The target is a cytoplasmic protein from Galdieria.

Target sequence: MSQSDLILNIRLIKSFEYRNIKYLLLKNVSPSTTGKELKELIDNKIRSQPNLASFLNCAFDTIKVYTLSDQSFKDQSLVINFDHEDWIIGDSETLESKGVSNGAEISYFNMEQYQNFKKNPVTKW

Starting binder sequence: GFYNMEPDDFIILVMKNTKSPEEGLKYLRVFLRELLRKGDIDKARELVEDIPDPFIKRELLKILAQQ

All structures and binding outcomes here are computed predictions, not measurements.

## Mutant 1

What does p.Ser20Ala do in a binder loop?

Prediction: The mutant ranks level with the starting design, which remains the current lead. Serine and alanine both only graze the target's Trp125, so the hydroxyl seems dispensable.

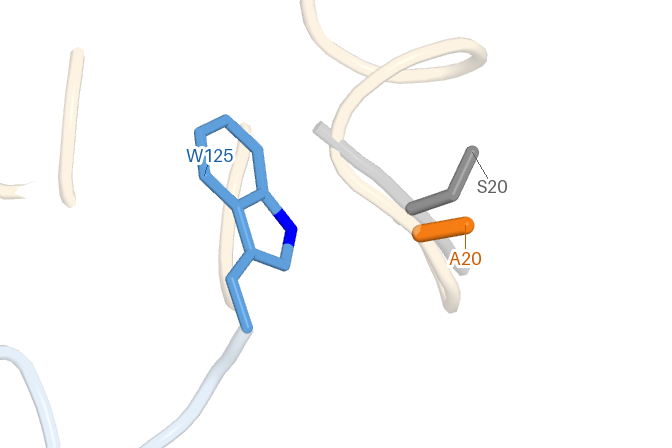
The p.Ser20Ala swap near target Trp125, with the old side chain gray, the new one orange and the target blue. Throughout, dashed lines are the polar contacts of just the one model drawn; the text follows the consensus of the predictions, so the two can differ.

## Mutant 2

How does p.Gly24Leu fare in the binder's second helix?

Prediction: It ranks lower. Gly24 lies at the edge of target Trp125, and with leucine the binder cannot be placed reliably. There may be no room for a bulky side chain here.

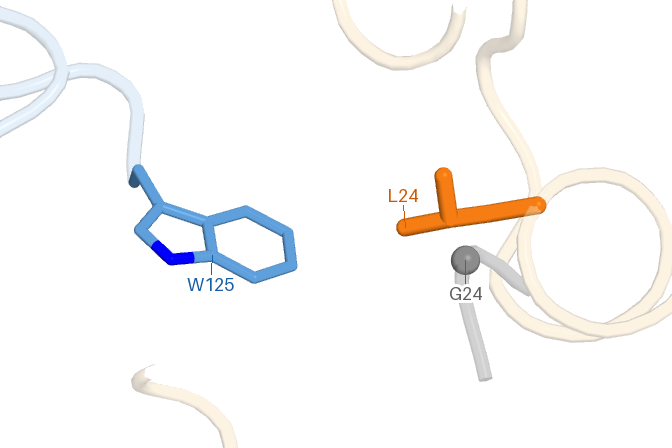
The p.Gly24Leu swap with target Trp125.

## Mutant 3

What happens when p.Asp8Asn removes a charge from the binder's first helix?

Prediction: Modelled binding is about the same, and the swap is not kept. Asp8 forms a salt bridge with target Lys14 and hydrogen bonds with target Asn20 and Ser54. Asparagine hydrogen-bonds to all three, which may offset losing the bridge. Binder Leu28 also loses contact with target Trp125.

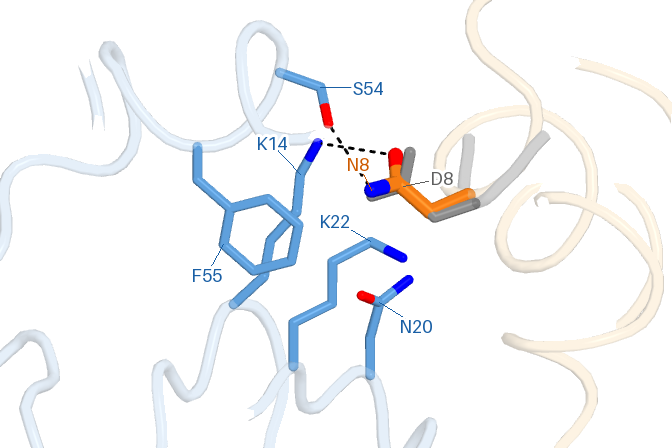
The p.Asp8Asn swap among target Lys14, Asn20 and Ser54.

## Mutant 4

Does p.Ser20Arg change how the binder ranks?

Prediction: The rank holds steady, and the current lead stays. Despite its length and charge, arginine makes no more than serine's glancing contact with target Trp125.

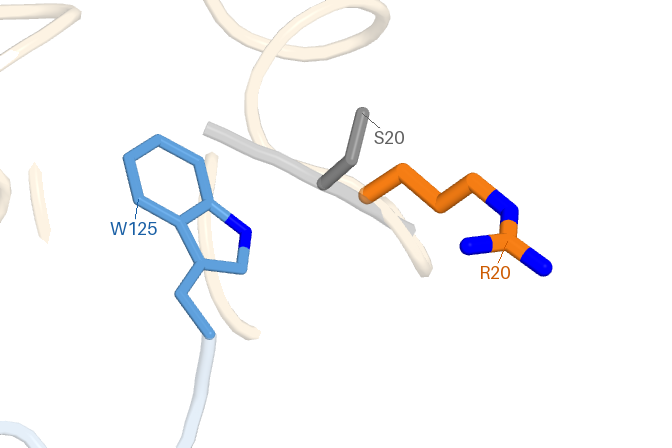
The p.Ser20Arg swap with target Trp125.

## Mutant 5

What follows from p.Met15Gly in the binder's first helix?

Prediction: The modelled interface deteriorates. Met15 rests against target Tyr18, Lys124 and Trp125, whereas the glycine mutant has no dependable placement. Removing the side chain probably empties a hydrophobic contact and may loosen the helix.

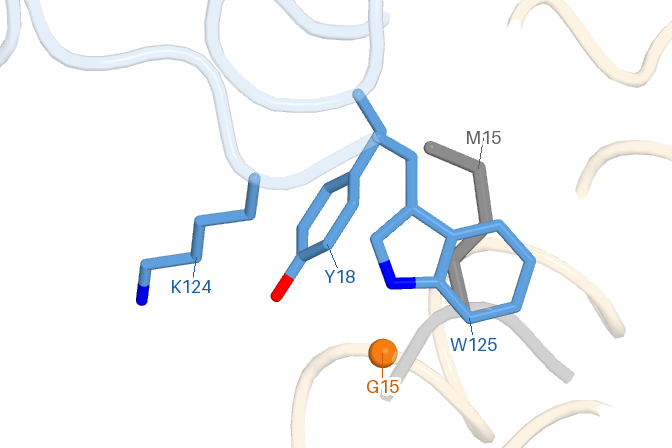
The p.Met15Gly swap with target Tyr18, Lys124 and Trp125.

## Mutant 6

How does the binder respond to p.Ile12Glu + p.Asp53Glu?

Prediction: It is predicted to bind better and becomes the current lead. In the first helix, Glu12 keeps isoleucine's contacts with target Tyr18 and Asn20 and adds a hydrogen bond to the latter. In a binder loop, the longer Glu53 lies against target Trp125, which aspartate hardly reaches. Either swap, or both, could explain the gain.

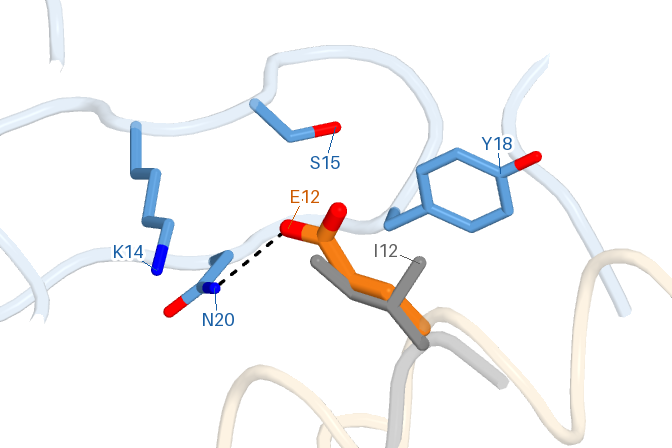
The p.Ile12Glu swap near target Tyr18 and Asn20.

## Mutant 7

What comes of p.Ser20Arg + p.Ile56Leu?

Prediction: The ranking is essentially unchanged, so neither swap is carried forward. Binder Arg20 again only skims target Trp125. In the fourth helix, Leu56 meets that tryptophan more fully than isoleucine does, without evident benefit.

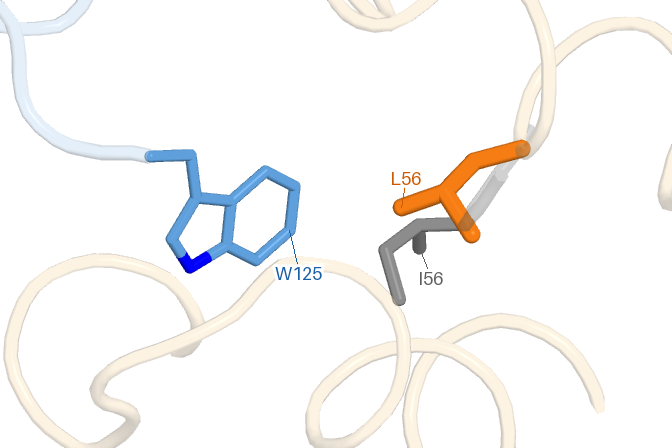
The p.Ile56Leu swap with target Trp125.

## Mutant 8

What is the effect of p.Asp8Glu + p.Glu12Lys, both in the binder's first helix?

Prediction: This mutant is predicted to bind worse. Glu8 retains the bonds to target Lys14, Asn20 and Ser54, while Lys12 touches target Tyr18 but loses Asn20. Binder Glu6 leaves target Ser54, and binder Asp9 and Glu46 lose their salt bridges to target Lys14 and Lys22, respectively. A positive charge near target Lys14 may be unfavorable, though neither swap is tested alone.

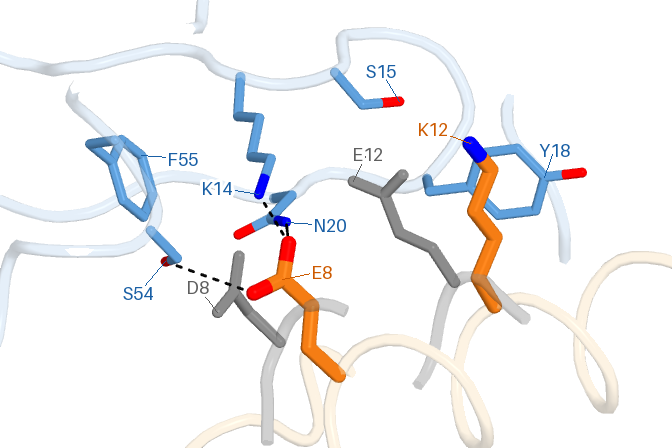
The p.Asp8Glu + p.Glu12Lys swaps among target Lys14, Tyr18, Asn20 and Ser54.

## Mutant 9

Where does p.Pro52Ser, in a binder loop, rank?

Prediction: It ranks lower than the current lead. Proline sits against target Arg19, which serine scarcely contacts, and binder Val14 also parts from target Trp125. The rigid ring plausibly supplies both a contact surface and the loop's shape.

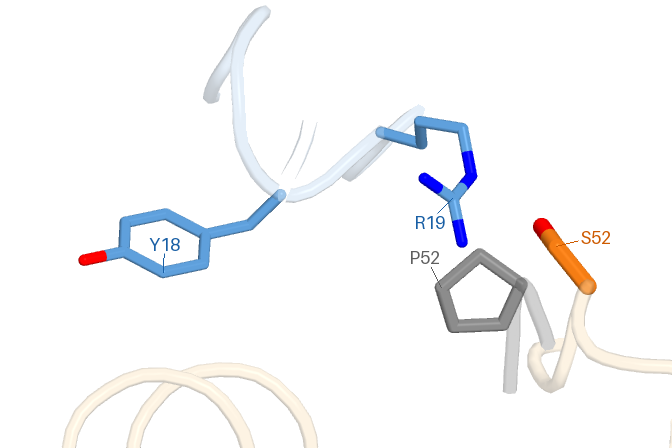
The p.Pro52Ser swap with target Tyr18 and Arg19.

## Mutant 10

What does p.Ser20Thr do to the binder?

Prediction: The mutant ranks higher, and Thr20 joins the current lead. Threonine, like serine, is only marginally in touch with target Trp125, so the contacts do not explain the gain.

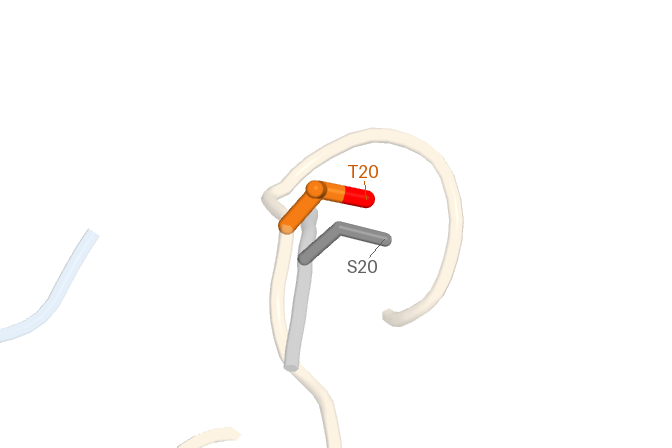
The p.Ser20Thr swap, with no target residue near enough to show.

## Mutant 11

How does p.Met15Thr affect the modelled interface?

Prediction: It deteriorates sharply. With threonine replacing the methionine that spans target Tyr18, Lys124 and Trp125, no reliable complex emerges. As with glycine, the likely problem is too little reach to fill that space.

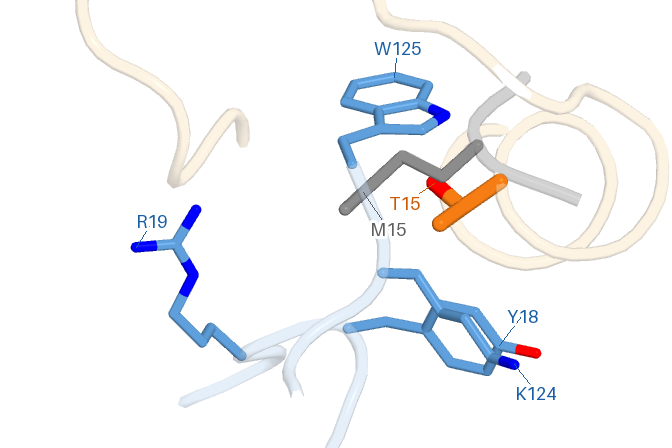
The p.Met15Thr swap near target Tyr18, Lys124 and Trp125.

## Mutant 12

What happens with p.Gly24Val in the binder's second helix?

Prediction: The mutant is predicted to bind far worse. Glycine just brushes target Trp125, and valine leaves the binder's position uncertain. Together with the leucine result, this suggests that glycine leaves needed space beside the tryptophan.

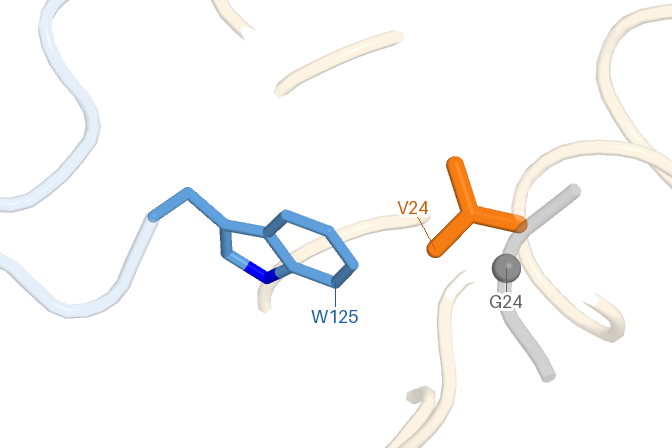
The p.Gly24Val swap with target Trp125.

## Mutant 13

How does p.Ile56Val fare in the binder's fourth helix?

Prediction: It ranks higher and is carried forward. Ile56 by now rests against target Trp125, and the smaller valine does too, while binder Val14 and Leu28 lose their contacts with that ring. The tryptophan may settle differently, but the contacts alone do not account for the gain.

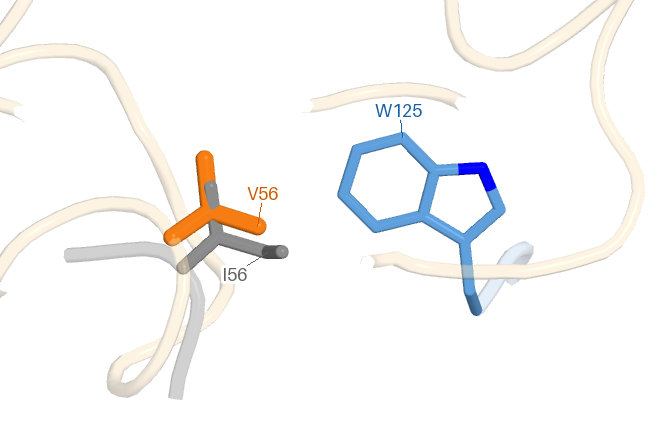
The p.Ile56Val swap with target Trp125.

## Mutant 14

What results from p.Glu12Gly + p.Glu46Asp?

Prediction: The pair ranks far lower. Binder Gly12 gives up the packing and hydrogen bond with target Asn20 and only grazes target Tyr18. In the third helix, Asp46 loses the salt bridge to target Lys22, presumably because it is too short. The share due to each swap is unknown.

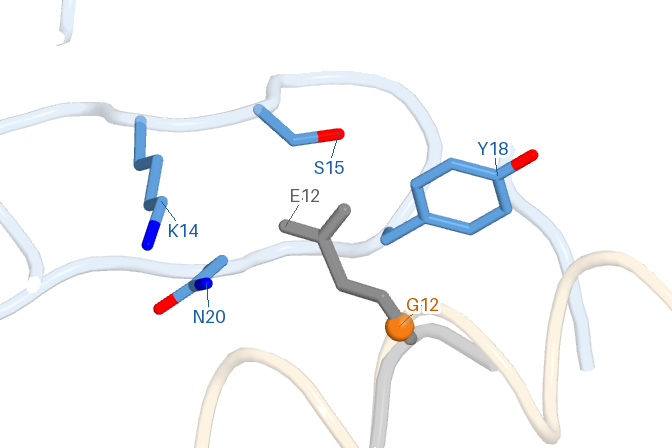
The p.Glu12Gly swap near target Tyr18 and Asn20.

## Mutant 15

What does p.Glu6Tyr do in the loop before the binder's first helix?

Prediction: The modelled interface improves, making this the current lead. Glutamate contacts target Ser54, while tyrosine covers both Ala53 and Ser54. Its broad ring probably fits this helical patch of small target residues better.

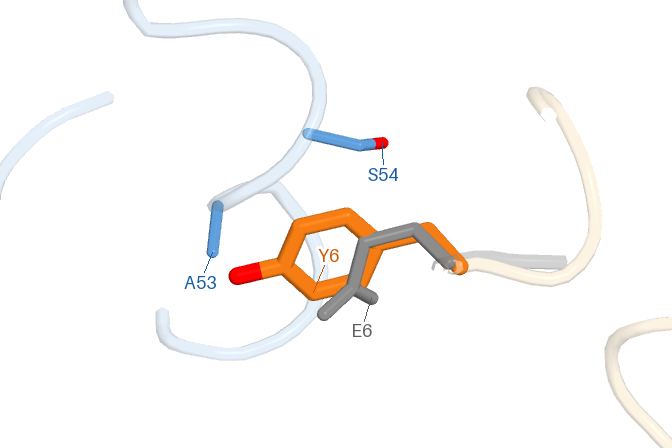
The p.Glu6Tyr swap with target Ala53 and Ser54.

## Mutant 16

How does a different ring, from p.Tyr6His, compare?

Prediction: Binding is predicted to be much worse, so Tyr6 stays. Histidine keeps the contact with target Ser54 but loses target Ala53. Its smaller, more polar ring may cover that alanine's methyl group poorly.

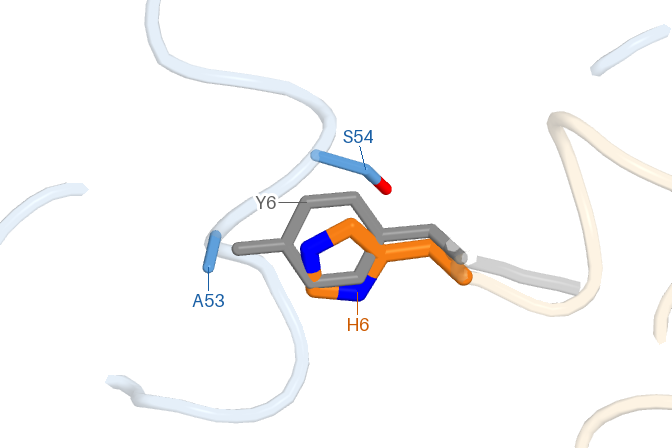
The p.Tyr6His swap with target Ala53 and Ser54.

## Mutant 17

Where does p.Phe31Tyr + p.Ala65Asn rank?

Prediction: It roughly ties with the current lead and is set aside. These positions, in the binder's second and fourth helices, make no consistent contact with the target before or after the swaps.

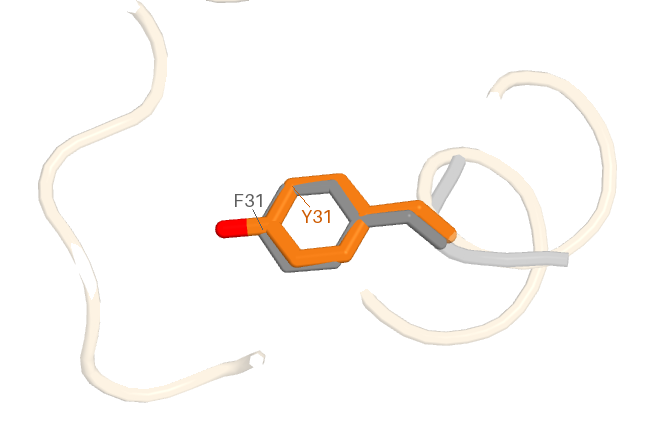
The p.Phe31Tyr swap, with no target residue close enough to draw.

## Mutant 18

What does p.Ala65Asn do alone?

Prediction: Expected binding stays much the same, and the swap is dropped. Neither alanine nor asparagine engages the target in a lasting way from this binder position.

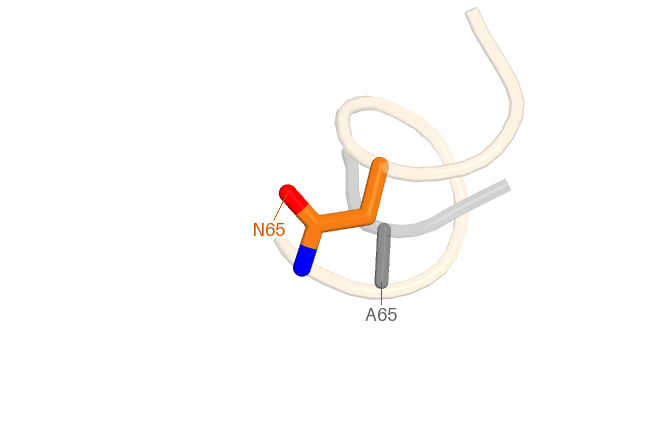
The p.Ala65Asn swap, with no target residue in range.

## Mutant 19

What follows from p.Gly1Ser at the binder's N terminus?

Prediction: The mutant ranks on a par with the current lead, which is retained. This loop position has no stable contact with the target as either glycine or serine.

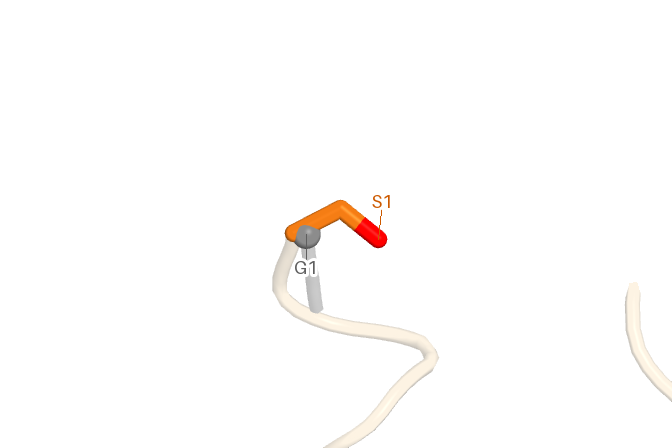
The p.Gly1Ser swap, with no target residue nearby to show.

## What the target wants

The best design is mutant 15, carrying p.Glu6Tyr + p.Ile12Glu + p.Ser20Thr + p.Asp53Glu + p.Ile56Val. It ranks far higher than the start, and its interface is predicted with confidence.

Final binder sequence: GFYNMYPDDFIELVMKNTKTPEEGLKYLRVFLRELLRKGDIDKARELVEDIPEPFVKRELLKILAQQ

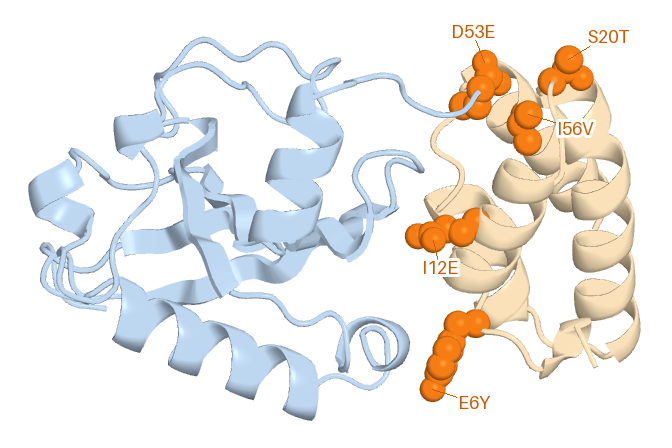
The final complex, with the target pale blue, the binder pale orange and the side chains changed from the start as orange spheres.

The predictions favor a binder that fits closely around target Trp125. Binder Met15, Pro21, Glu53 and Val56 lie against it, and Thr18 supplies a hydrogen bond. Position 15 appears to need a long hydrophobic side chain that also reaches target Tyr18 and Lys124. Valine is favored at 56 and threonine at 20, for reasons the contacts leave open.

They also favor acidic side chains facing the target's lysines: binder Asp8 and Asp9 pair with target Lys14, and binder Glu46 and Asp50 with target Lys22, although asparagine serves about as well at 8. Binder Glu12 combines packing against target Tyr18 with a hydrogen bond to target Asn20. In the binder's loops, Tyr6 suits target Ala53 and Ser54, and Pro52 suits target Arg19.

The predictions disfavor short side chains at binder position 15, bulk in place of Gly24, serine at 52 and histidine at 6. Lysine or glycine at 12, glutamate at 8 and aspartate at 46 also call for caution, though each appears only in a paired swap.